User: The target is the PASTA domain-containing protein from Actinotignum timonense, possibly just one domain of it, and the binder is a nanobody. Residues are numbered straight along each chain.
Target sequence: MPELATGLTQARSQMEALGLTVETEVRGGNGAAPGTVLGSDPEAGSRVRPGSTVELLVAGAAPDSTVPDVADMAEAEARAVLEKAGFQVQVRYRETRAAAPGTVLRQDPGPGVSAAPGQKVTLIIAAR
Starting nanobody, the first reference: QVQLVESGGGLVQAGGSLRLSCAASGSISNLLVMGWYRQAPGKQREVVATSTSEGRIYYADSVKGRFTISRDNDKNTVDLQMNNLKPEDTADYYCRAFEFIGGPRISSYWGQGTQVTVSS

Predicted structure:
Amino acid sequence: MPELATGLTQARSQMEALGLTVETEVRGGNGAAPGTVLGSDPEAGSRVRPGSTVELLVAGAAPDSTVPDVADMAEAEARAVLEKAGFQVQVRYRETRAAAPGTVLRQDPGPGVSAAPGQKVTLIIAAR
Amino acid sequence: QVQLVESGGGLVQAGGSLRLSCAASGSISNLLVMGWYRQAPGKQREVVATSTSEGRIYYADSVKGRFTISRDNDKNTVDLQMNNLKPEDTADYYCRAFEFIGGPRISSYWGQGTQVTVSS
């Protein structure tokens, strides 16, 4: 196995030029840009014969994940939690005396719902 | 499991200063947010200030310019320097922390509280 290019397109072309069949396994949640080659089987430096199959481990889009429950958190805390979980945060305010100002009243999607990476979570925040 | 212990409360005259400290201990993995809440008698508990492990800071409007939060990630401590104290700052002050323990799991912890009384 030669040293691999870090991009899938380039790595596939390298392997196909050597007469190899390329299969891919996508791994999400690893922080690498989609399409980054993370590794191979056989590993780099291994001896392979023409016509052999090589499996590339490729960074994909992160899989869906469950939205955290941020009810009753302060807006800043909820934002930190949701952003750490990979979501984008949008806020709207509702005048109410039911909770202290700055408190999360509601979230959409609700807690426990599966959502795509980078999906918006809208918070309704108590305002005076 | 994480335990939070506050210290530094007491009685102070209006215009004075106090410094609160909170230390986290136990099995700590990732304290994403540490901060301070307060509750005066007969009122809802409200956020005072928060600090994320990445350095983002938030202050309630009522304390901006008077209070300063600081965090030491190595010691897992968060301090609140309270200057120019007013009688309306009189409350029980509570440390709160959020731990990211994997996937969507967040654990939240409260300290037992420390009383601040500001006399006129």
Structures and outcomes here are all computed by a prediction model; none is a laboratory measurement. The first candidate combines Asn30His/Tyr58Phe/Phe98Trp, in CDR1, CDR2 and CDR3. Does it give this binder better affinity for the target than the reference has?

Model: No, poorer affinity is predicted. In the reference, the binder's Phe98 lies against the target's Met73 and Glu77, Tyr58 rests on Ala76, and Asn30 makes only marginal contact with Lys84. For the candidate, the model can't settle on a reliable placement, so no new contacts can be read. Trp98 is bulkier than phenylalanine and may fit poorly there, but that is an inference, and the three replacements can't be separated. The starting design remains the reference.

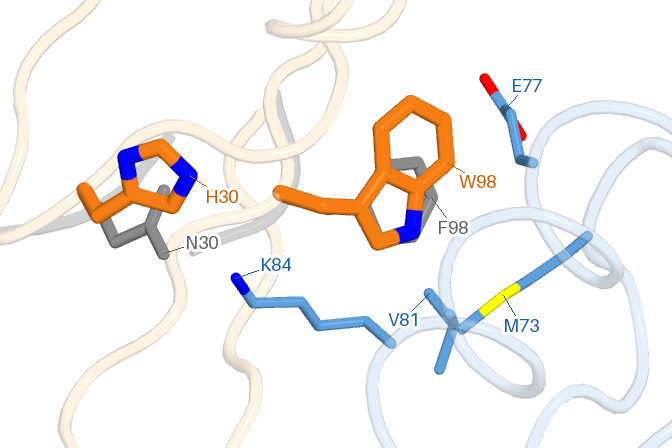
Phe98Trp and Asn30His, with the variant laid onto the reference's pose: old side chains gray, new ones orange, and the target's Met73, Glu77, Val81 and Lys84 blue. Dashes in these pictures mark polar contacts in a single prediction; only those that persist from model to model count as bonds in the text.

User: Next is Tyr58Phe/Pro104Leu/Ile106Leu, one replacement in CDR2 and two in CDR3. How would you rate it as a modification to the binder's binding?

Model: Harmful, most likely, according to the predictions. Before the change, the binder's Tyr58 sits on the target's Ala76, Pro104 on Thr66 and Ile106 on Val81. Afterwards the modelled complex is too uncertain to show what replaces those contacts. Leucine and isoleucine are alike in size and polarity, so simple chemistry offers no clear culprit. The reference doesn't change.

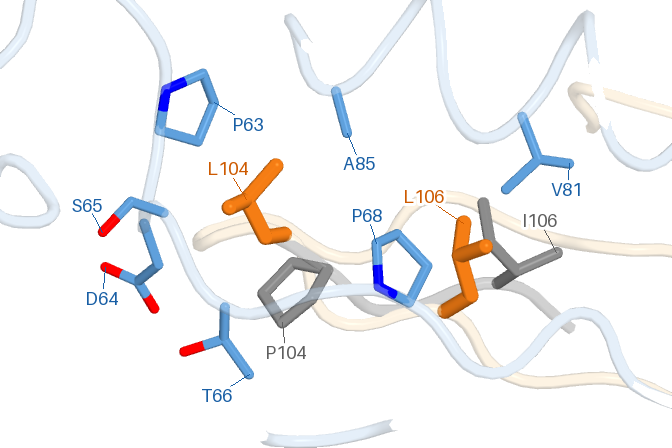
Pro104Leu and Ile106Leu near the target's Asp64, Thr66, Pro68, Val81 and Ala85.

User: Now three CDR3 replacements on that same starting design: Phe98Ile/Phe100Leu/Pro104Asn. If we make them, do we lose affinity?

Model: No, we gain it, and by a large margin in the predictions. Ile98 keeps the contacts Phe98 had with the target's Met73 and Glu77, and Leu100 stays against Lys84 as Phe100 did. Asn104 does something new: its side chain hydrogen-bonds to the backbone of Thr66, and it also touches Pro68 and Ala85. Elsewhere, the binder's Tyr37 and Gln44 gain hydrogen bonds to the backbone of Ala74 and Arg97, and Glu54 forms a salt bridge with Lys84. Asparagine's polar side chain probably suits exposed backbone better than proline does, though the gain belongs to the set. All three replacements carry forward into the new reference.

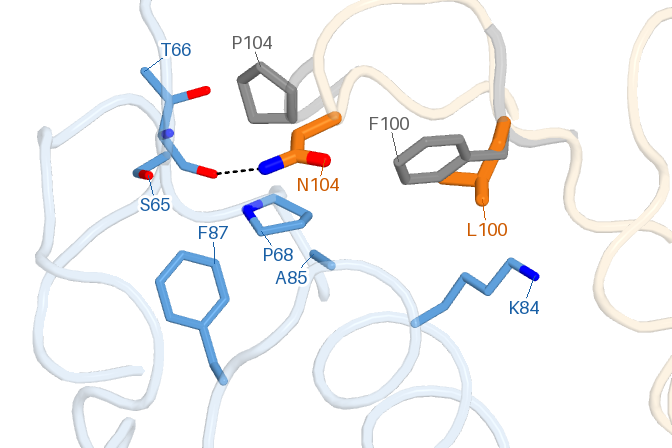
Pro104Asn and Phe100Leu, with the old binder laid onto the new pose, beside the target's Thr66, Pro68, Lys84 and Ala85.

User: With Ile98, Leu100 and Asn104 in place, take Tyr58Asp in CDR2 by itself. Does it make this binder a weaker binder of the target?

Model: No, a stronger one is predicted. Asp58 still rests against the target's Ala76, as Tyr58 did. Around it, the binder's Thr50 shifts from Glu77 to Ala76, Arg96 now lies along Glu77, and Ile98 reaches Val81, while Ile106 lets go of Met73. Because this replacement is alone, the predicted gain is its own. One plausible reading is that a large aromatic ring isn't needed against a residue as small as alanine. Asp58 joins the reference.

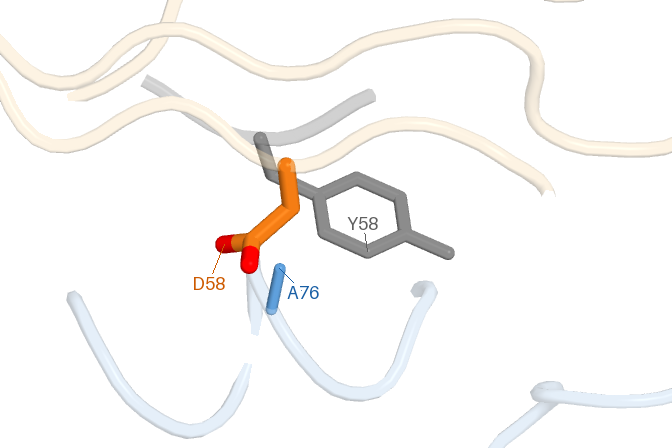
Tyr58Asp next to the target's Ala76.

User: Does position 58 need that charge? Explain whether the Asp58Ala variant gains or loses affinity compared with the reference.

Model: Neither; the predicted affinity is conserved. Asp58 rests on the target's Ala76, and the shorter Ala58 only grazes it. Losing both the charge and most of that contact costs nothing noticeable in the model, so the negative charge is probably not essential. The reference keeps Asp58.

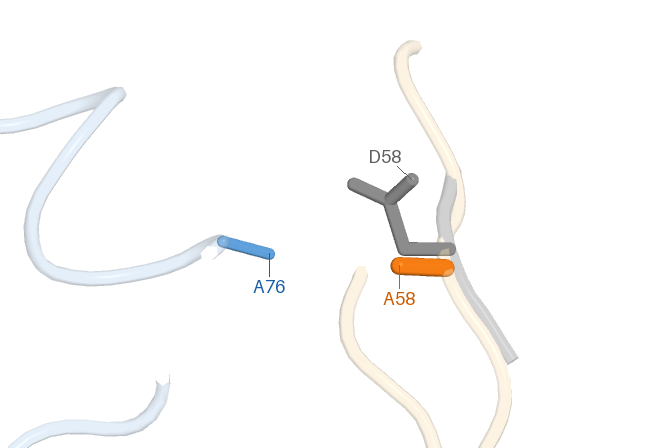
Asp58Ala beside the target's Ala76.

User: The next candidate is Asp58Glu/Arg96Gly/Ile98His, one replacement in CDR2 and two in CDR3. Does it retain, exceed or fall short of the reference's binding?

Model: It falls far short, by prediction. In the reference, the binder's Arg96 forms a salt bridge with the target's Glu77, Ile98 nestles among Met73, Glu77 and Val81, and Asp58 touches Ala76. The candidate's predicted placement is unreliable, leaving no trustworthy contacts to compare. Glycine has no charged side chain to pair with Glu77, which may contribute, but the replacements were not separated. The reference stands.

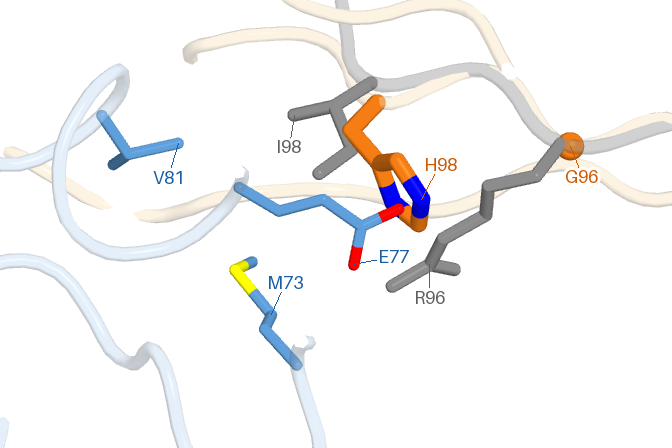
Ile98His and Arg96Gly, with the variant laid onto the reference's pose, near the target's Met73, Glu77 and Val81.

User: Try Leu32Val/Arg96Trp/Asn104Gln, with one replacement in CDR1 and two in CDR3. Does this give better affinity than the reference?

Model: No, much poorer affinity is predicted. The binder's Leu32 covers the target's Ala80, Val81 and Lys84, and Arg96 pairs with Glu77. Asn104 hydrogen-bonds through its side chain to the backbone of Asp64 and Thr66, and touches Asp64, Pro68 and Ala85. None of this can be traced in the candidate, whose position the model leaves in doubt. Tryptophan is uncharged and can't replace arginine's salt bridge, a likely but unproven part of the loss. The reference is unchanged.

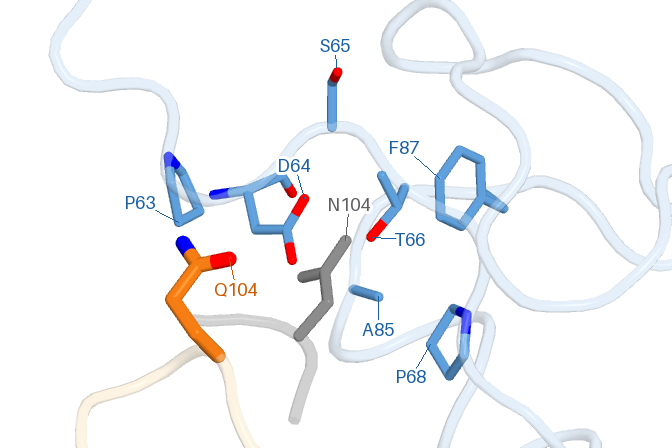
Asn104Gln, with the variant laid onto the reference's pose, near the target's Asp64, Thr66, Pro68 and Ala85.

User: What if position 96 keeps its positive charge? Rate Asp58Thr/Arg96Lys/Ile98Tyr, in CDR2 and CDR3, as a modification to binding.

Model: Harmful, most likely, and severely so in the predictions. The contacts at stake are Asp58 on the target's Ala76, Arg96 with Glu77, and Ile98 against Met73, Glu77 and Val81. The model finds no dependable arrangement to put in their place. Lysine does keep the charge, so that alone doesn't rescue this combination. Tyrosine is bulkier and more polar than isoleucine and may suit the Met73 and Val81 surface less well. Which replacement does the damage remains open, and the reference stays put.

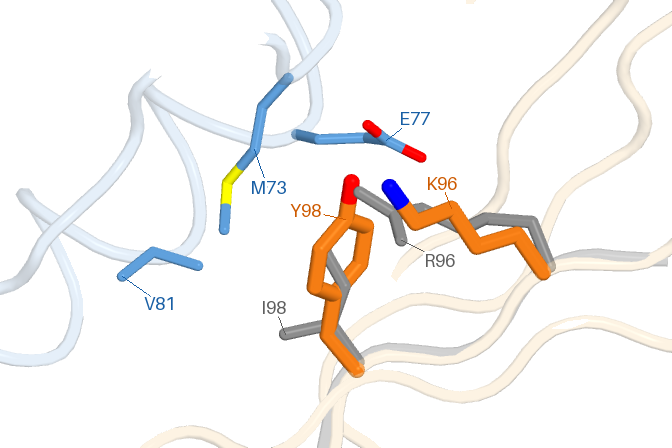
Ile98Tyr and Arg96Lys, with the variant laid onto the reference's pose, by the target's Met73, Glu77 and Val81.

User: Here is Leu32Trp/Ile98Tyr/Asn104Leu, spanning CDR1 and CDR3. If we make it, do we lose affinity?

Model: Yes, predicted affinity falls sharply. The reference has Leu32 over the target's Ala80, Val81 and Lys84, Ile98 against Met73, Glu77 and Val81, and Asn104 bonded to the backbone of Asp64 and Thr66. The candidate's interface can't be read with any confidence. Leucine's side chain can't form hydrogen bonds, so the ones made by Asn104 would have to go, a probable cost among three joint changes. The reference is kept.

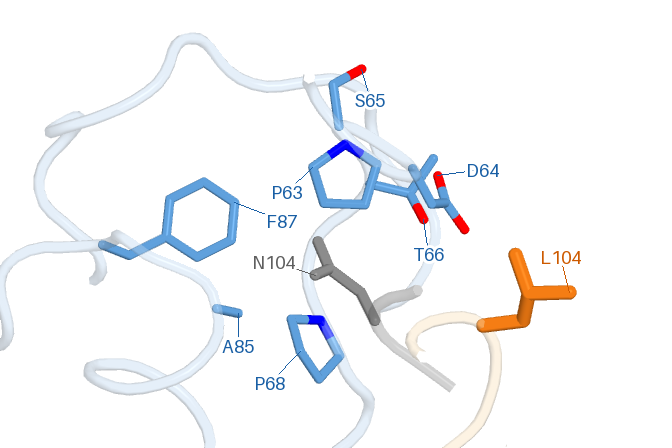
Asn104Leu, with the variant laid onto the reference's pose, near the target's Asp64, Thr66, Pro68 and Ala85.

User: Aspartate is closer to asparagine in size. Does Leu32Phe/Ile98Tyr/Asn104Asp make this binder a weaker binder of the target?

Model: Yes, far weaker, the model predicts. The same three sites are disturbed: Leu32 over the target's Ala80, Val81 and Lys84, Ile98 at Met73, Glu77 and Val81, and Asn104 at the Asp64 to Pro68 stretch. Again the predicted complex is too unsure to supply new contacts. Aspartate matches asparagine in size but adds a negative charge close to the target's Asp64, where repulsion is plausible. Tyr98 and Phe32 could equally be at fault. Nothing carries forward.

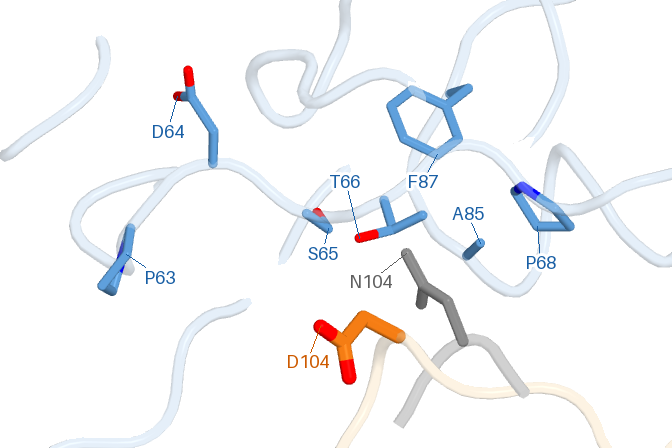
Asn104Asp near the target's Asp64, Thr66, Pro68 and Ala85.

User: Next, Leu32Pro/Thr50Ser/Ser108Thr puts one replacement in each CDR. Does this variant gain or lose affinity compared with the reference?

Model: It loses a great deal of affinity, by prediction, even though many contacts survive. Pro32 still meets the target's Ala80 and Val81 but gives up Lys84. Ser50 hydrogen-bonds to Glu77 and rests on it, where Thr50 touched Ala76. Position 108 goes from a faint contact with Met73 to nothing lasting. Leu100 gains Ala85 and Ile106 gains Pro68, but the binder's Tyr37 loses its hydrogen bond to the backbone of Ala74 and its packing against Glu77, and Gln44 leaves Ala99. Those framework losses may outweigh the gains, though no single replacement can be blamed. The reference holds.

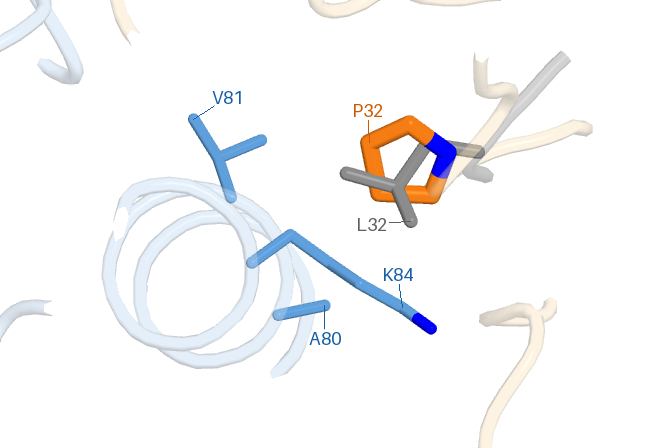
Leu32Pro by the target's Ala80, Val81 and Lys84.

User: Now Arg56Lys in CDR2, alone. Does it retain, exceed or fall short of the reference's binding?

Model: It retains it, according to the predictions. Arg56 comes only fleetingly near the target's Glu83, and Lys56 has no lasting contact at all. Thr50 also lets go of Ala76. Both side chains are positively charged, and with so little contact to begin with, the swap probably has little to disturb. The reference keeps Arg56.

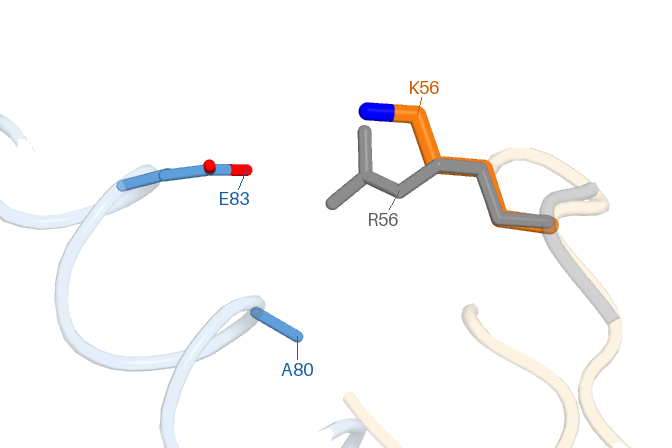
Arg56Lys near the target's Ala80 and Glu83.

User: Another single CDR2 replacement is Thr52Lys. Does it give better affinity than the reference?

Model: No, much poorer affinity is predicted. Thr52 makes only slight contact with the target's Ala80, yet with Lys52 the model no longer places the binder dependably. A longer, charged side chain may be hard to accommodate beside a small, nonpolar alanine. Since nothing else changes, the predicted loss belongs to this replacement, showing that a faint contact can still mark a sensitive position. The reference remains.

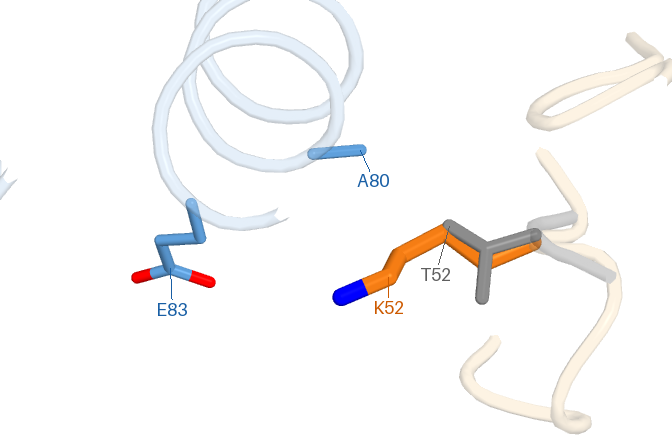
Thr52Lys near the target's Ala80 and Glu83.

User: How would you rate Leu32Val/Asp58Lys/Asn104Lys, with one replacement in each CDR?

Model: Harmful, most likely, with a large predicted drop. Val32 keeps the target's Ala80 and Lys84 but loses Val81, and Lys58 still rests on Ala76. The clearest change is at position 104: Asn104's hydrogen bonds to the backbone of Asp64 and Thr66 vanish, and Lys104 only brushes Thr66 and Pro68. Tyr37 also loses its bond to the backbone of Ala74, and Gln44 its contact with Ala99. New contacts from Thr52 to Ala80, Leu100 to Ala85 and Ile106 to Pro68 don't compensate in the model. The lost bonds at 104 are a reasonable suspect, not an isolated cause. The reference is unchanged.

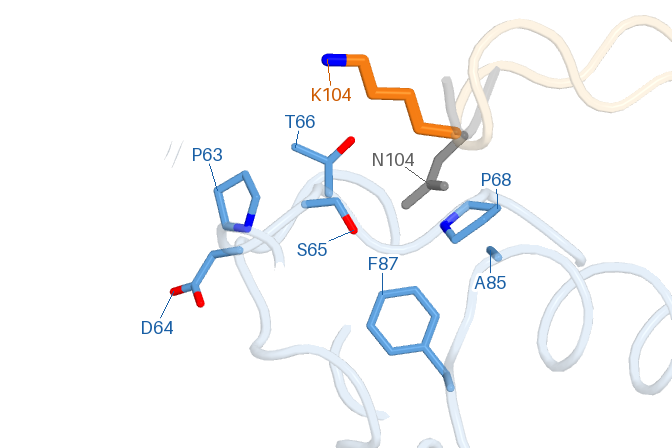
Asn104Lys near the target's Asp64, Thr66, Pro68 and Ala85.

User: Consider Ser53Asp/Gly102Arg/Ile106Val, one replacement in CDR2 and two in CDR3. If we make it, do we lose affinity?

Model: No, we gain it, the model predicts. Positions 53 and 102 have no lasting contact with the target before or after. Val106, slightly smaller than isoleucine, moves from the target's Val81 to Met73. Leu100 now reaches Pro68 and Ala85, and Thr50 returns to Glu77 from Ala76. In exchange, Arg96 packs less closely on Glu77 and Ile98 leaves Val81. These mixed shifts don't fully explain the gain, and it can't be assigned to one replacement. All three enter the new reference.

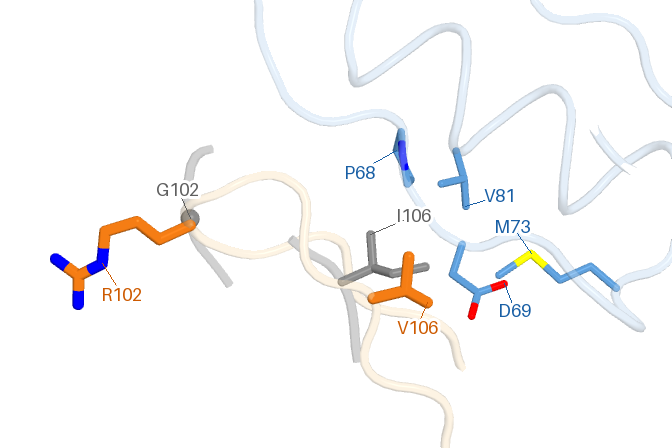
Ile106Val and Gly102Arg near the target's Pro68, Asp69, Met73 and Val81.

User: On that updated reference, does Ile28Val/Leu32Val/Ile101Gly, two replacements in CDR1 and one in CDR3, make a weaker binder?

Model: No, predicted binding is unchanged. Val32 keeps Leu32's contacts with the target's Val81 and Lys84 and adds Ala80. Positions 28 and 101 touch nothing steadily in either version. Asp53 and Glu54 both gain salt bridges with Lys84, and Thr52 gains Ala80, while Val106 loses Met73. Gains and losses may roughly cancel. Valine at 32 is evidently tolerated in this combination, but the reference keeps its original residues.

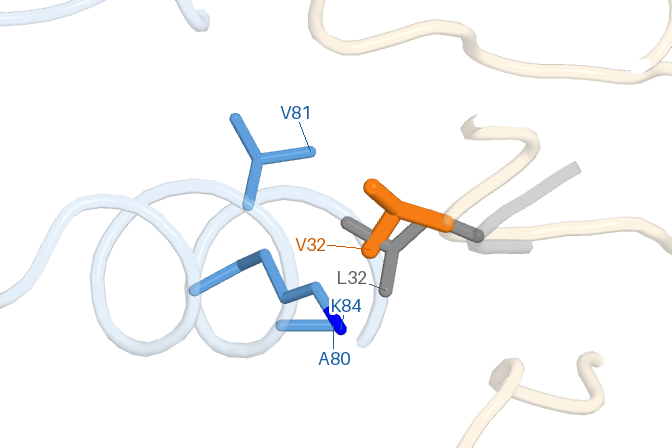
Leu32Val by the target's Ala80, Val81 and Lys84.

User: Next come three CDR3 replacements, Arg96Asp/Leu100Met/Val106Arg. Does the variant gain or lose affinity compared with the reference?

Model: It loses affinity, and heavily, in the predictions. The reference relies on Arg96's salt bridge with the target's Glu77, Leu100's contacts with Pro68, Lys84 and Ala85, and Val106's place against Met73. The candidate has no trustworthy modelled position. Asp96 would set a negative charge where the partner is also negative, so repulsion is a likely contributor, but the other two changes could matter too. The reference stands.

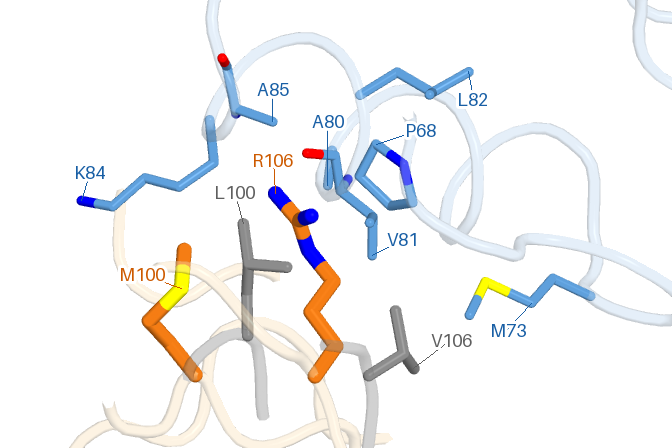
Val106Arg and Leu100Met, with the variant laid onto the reference's pose, near the target's Pro68, Met73, Val81, Lys84 and Ala85.

User: And Val106Trp in CDR3, on its own: does it retain, exceed or fall short of the reference's binding?

Model: It falls far short, by prediction, despite gaining contacts. Val106 touches only the target's Met73. Trp106 meets Asp69, Met73 and Val81, and its side chain hydrogen-bonds to the backbone of Asp69. Glu54 also gains a salt bridge with Lys84, and Arg96 packs on Glu77. But Leu100 loses Pro68 and Ala85, perhaps because the much larger tryptophan crowds the loop. More contacts at one position needn't mean a better predicted interface overall. Val106 stays.

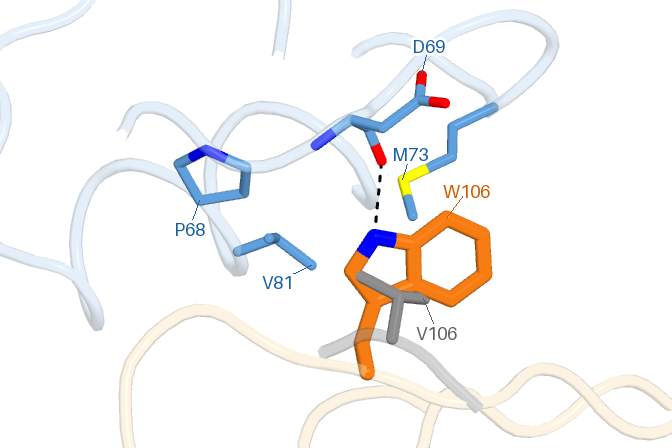
Val106Trp, with the old binder laid onto the new pose, near the target's Pro68, Asp69, Met73 and Val81.

User: Which design is best overall, and what does this target want from a binder?

Model: The best is the reference formed by Ser53Asp/Gly102Arg/Ile106Val on top of the earlier gains. It is predicted to bind far more strongly than the starting design.
Final sequence: QVQLVESGGGLVQAGGSLRLSCAASGSISNLLVMGWYRQAPGKQREVVATSTDEGRIDYADSVKGRFTISRDNDKNTVDLQMNNLKPEDTADYYCRAIELIRGNRVSSYWGQGTQVTVSS

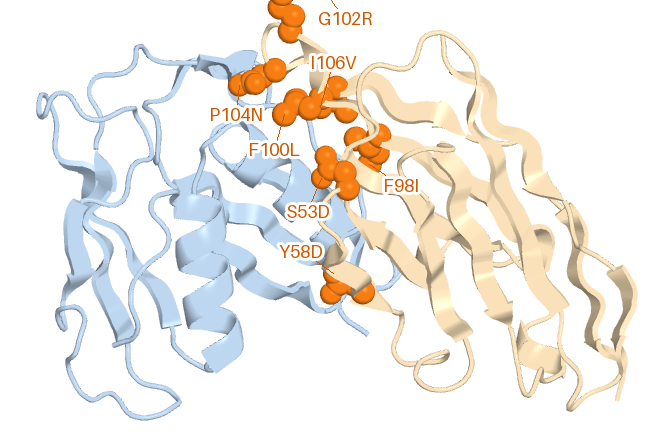
The whole final complex, with the target pale blue, the binder pale orange, and the side chains that differ from the start shown as orange spheres.

User: Which positions carry that interface, and what should each one hold?

Model: In CDR3, the predictions favor arginine at 96, facing the target's Glu77; every candidate that changed it fell far short, though always with other changes. They favor compact, nonpolar side chains nearby: isoleucine at 98 against Met73 and Glu77, leucine at 100 against Pro68, Lys84 and Ala85, and valine at 106 against Met73. Tryptophan at 106 is harmful by itself in the model. At 98, candidates with tryptophan, tyrosine or histidine all did worse, but never in isolation. Asparagine suits 104, where its side chain bonds to the backbone of Thr66; glutamine, leucine, aspartate and lysine appeared there only in losing combinations.

In CDR2, aspartate or alanine at 58 is predicted to serve better than tyrosine beside Ala76. Threonine should stay at 52, since lysine alone is costly, while 56 accepts arginine or lysine. In CDR1, leucine at 32 covers Val81 and Lys84, and valine can be tolerated. The framework's Tyr37 and Gln44 bond to the target's backbone around Ala74 and from Arg97 to Ala100; they were never changed, so keeping them is the cautious choice. The benefit of Asp53 and Arg102 remains unresolved.

Overall, the predictions favor a positive charge facing Glu77, small nonpolar side chains around Met73 and Pro68, and a polar side chain at Thr66's backbone. They advise against bulk at 106 and a long, charged side chain at 52, and give reason for caution about a negative charge at 96.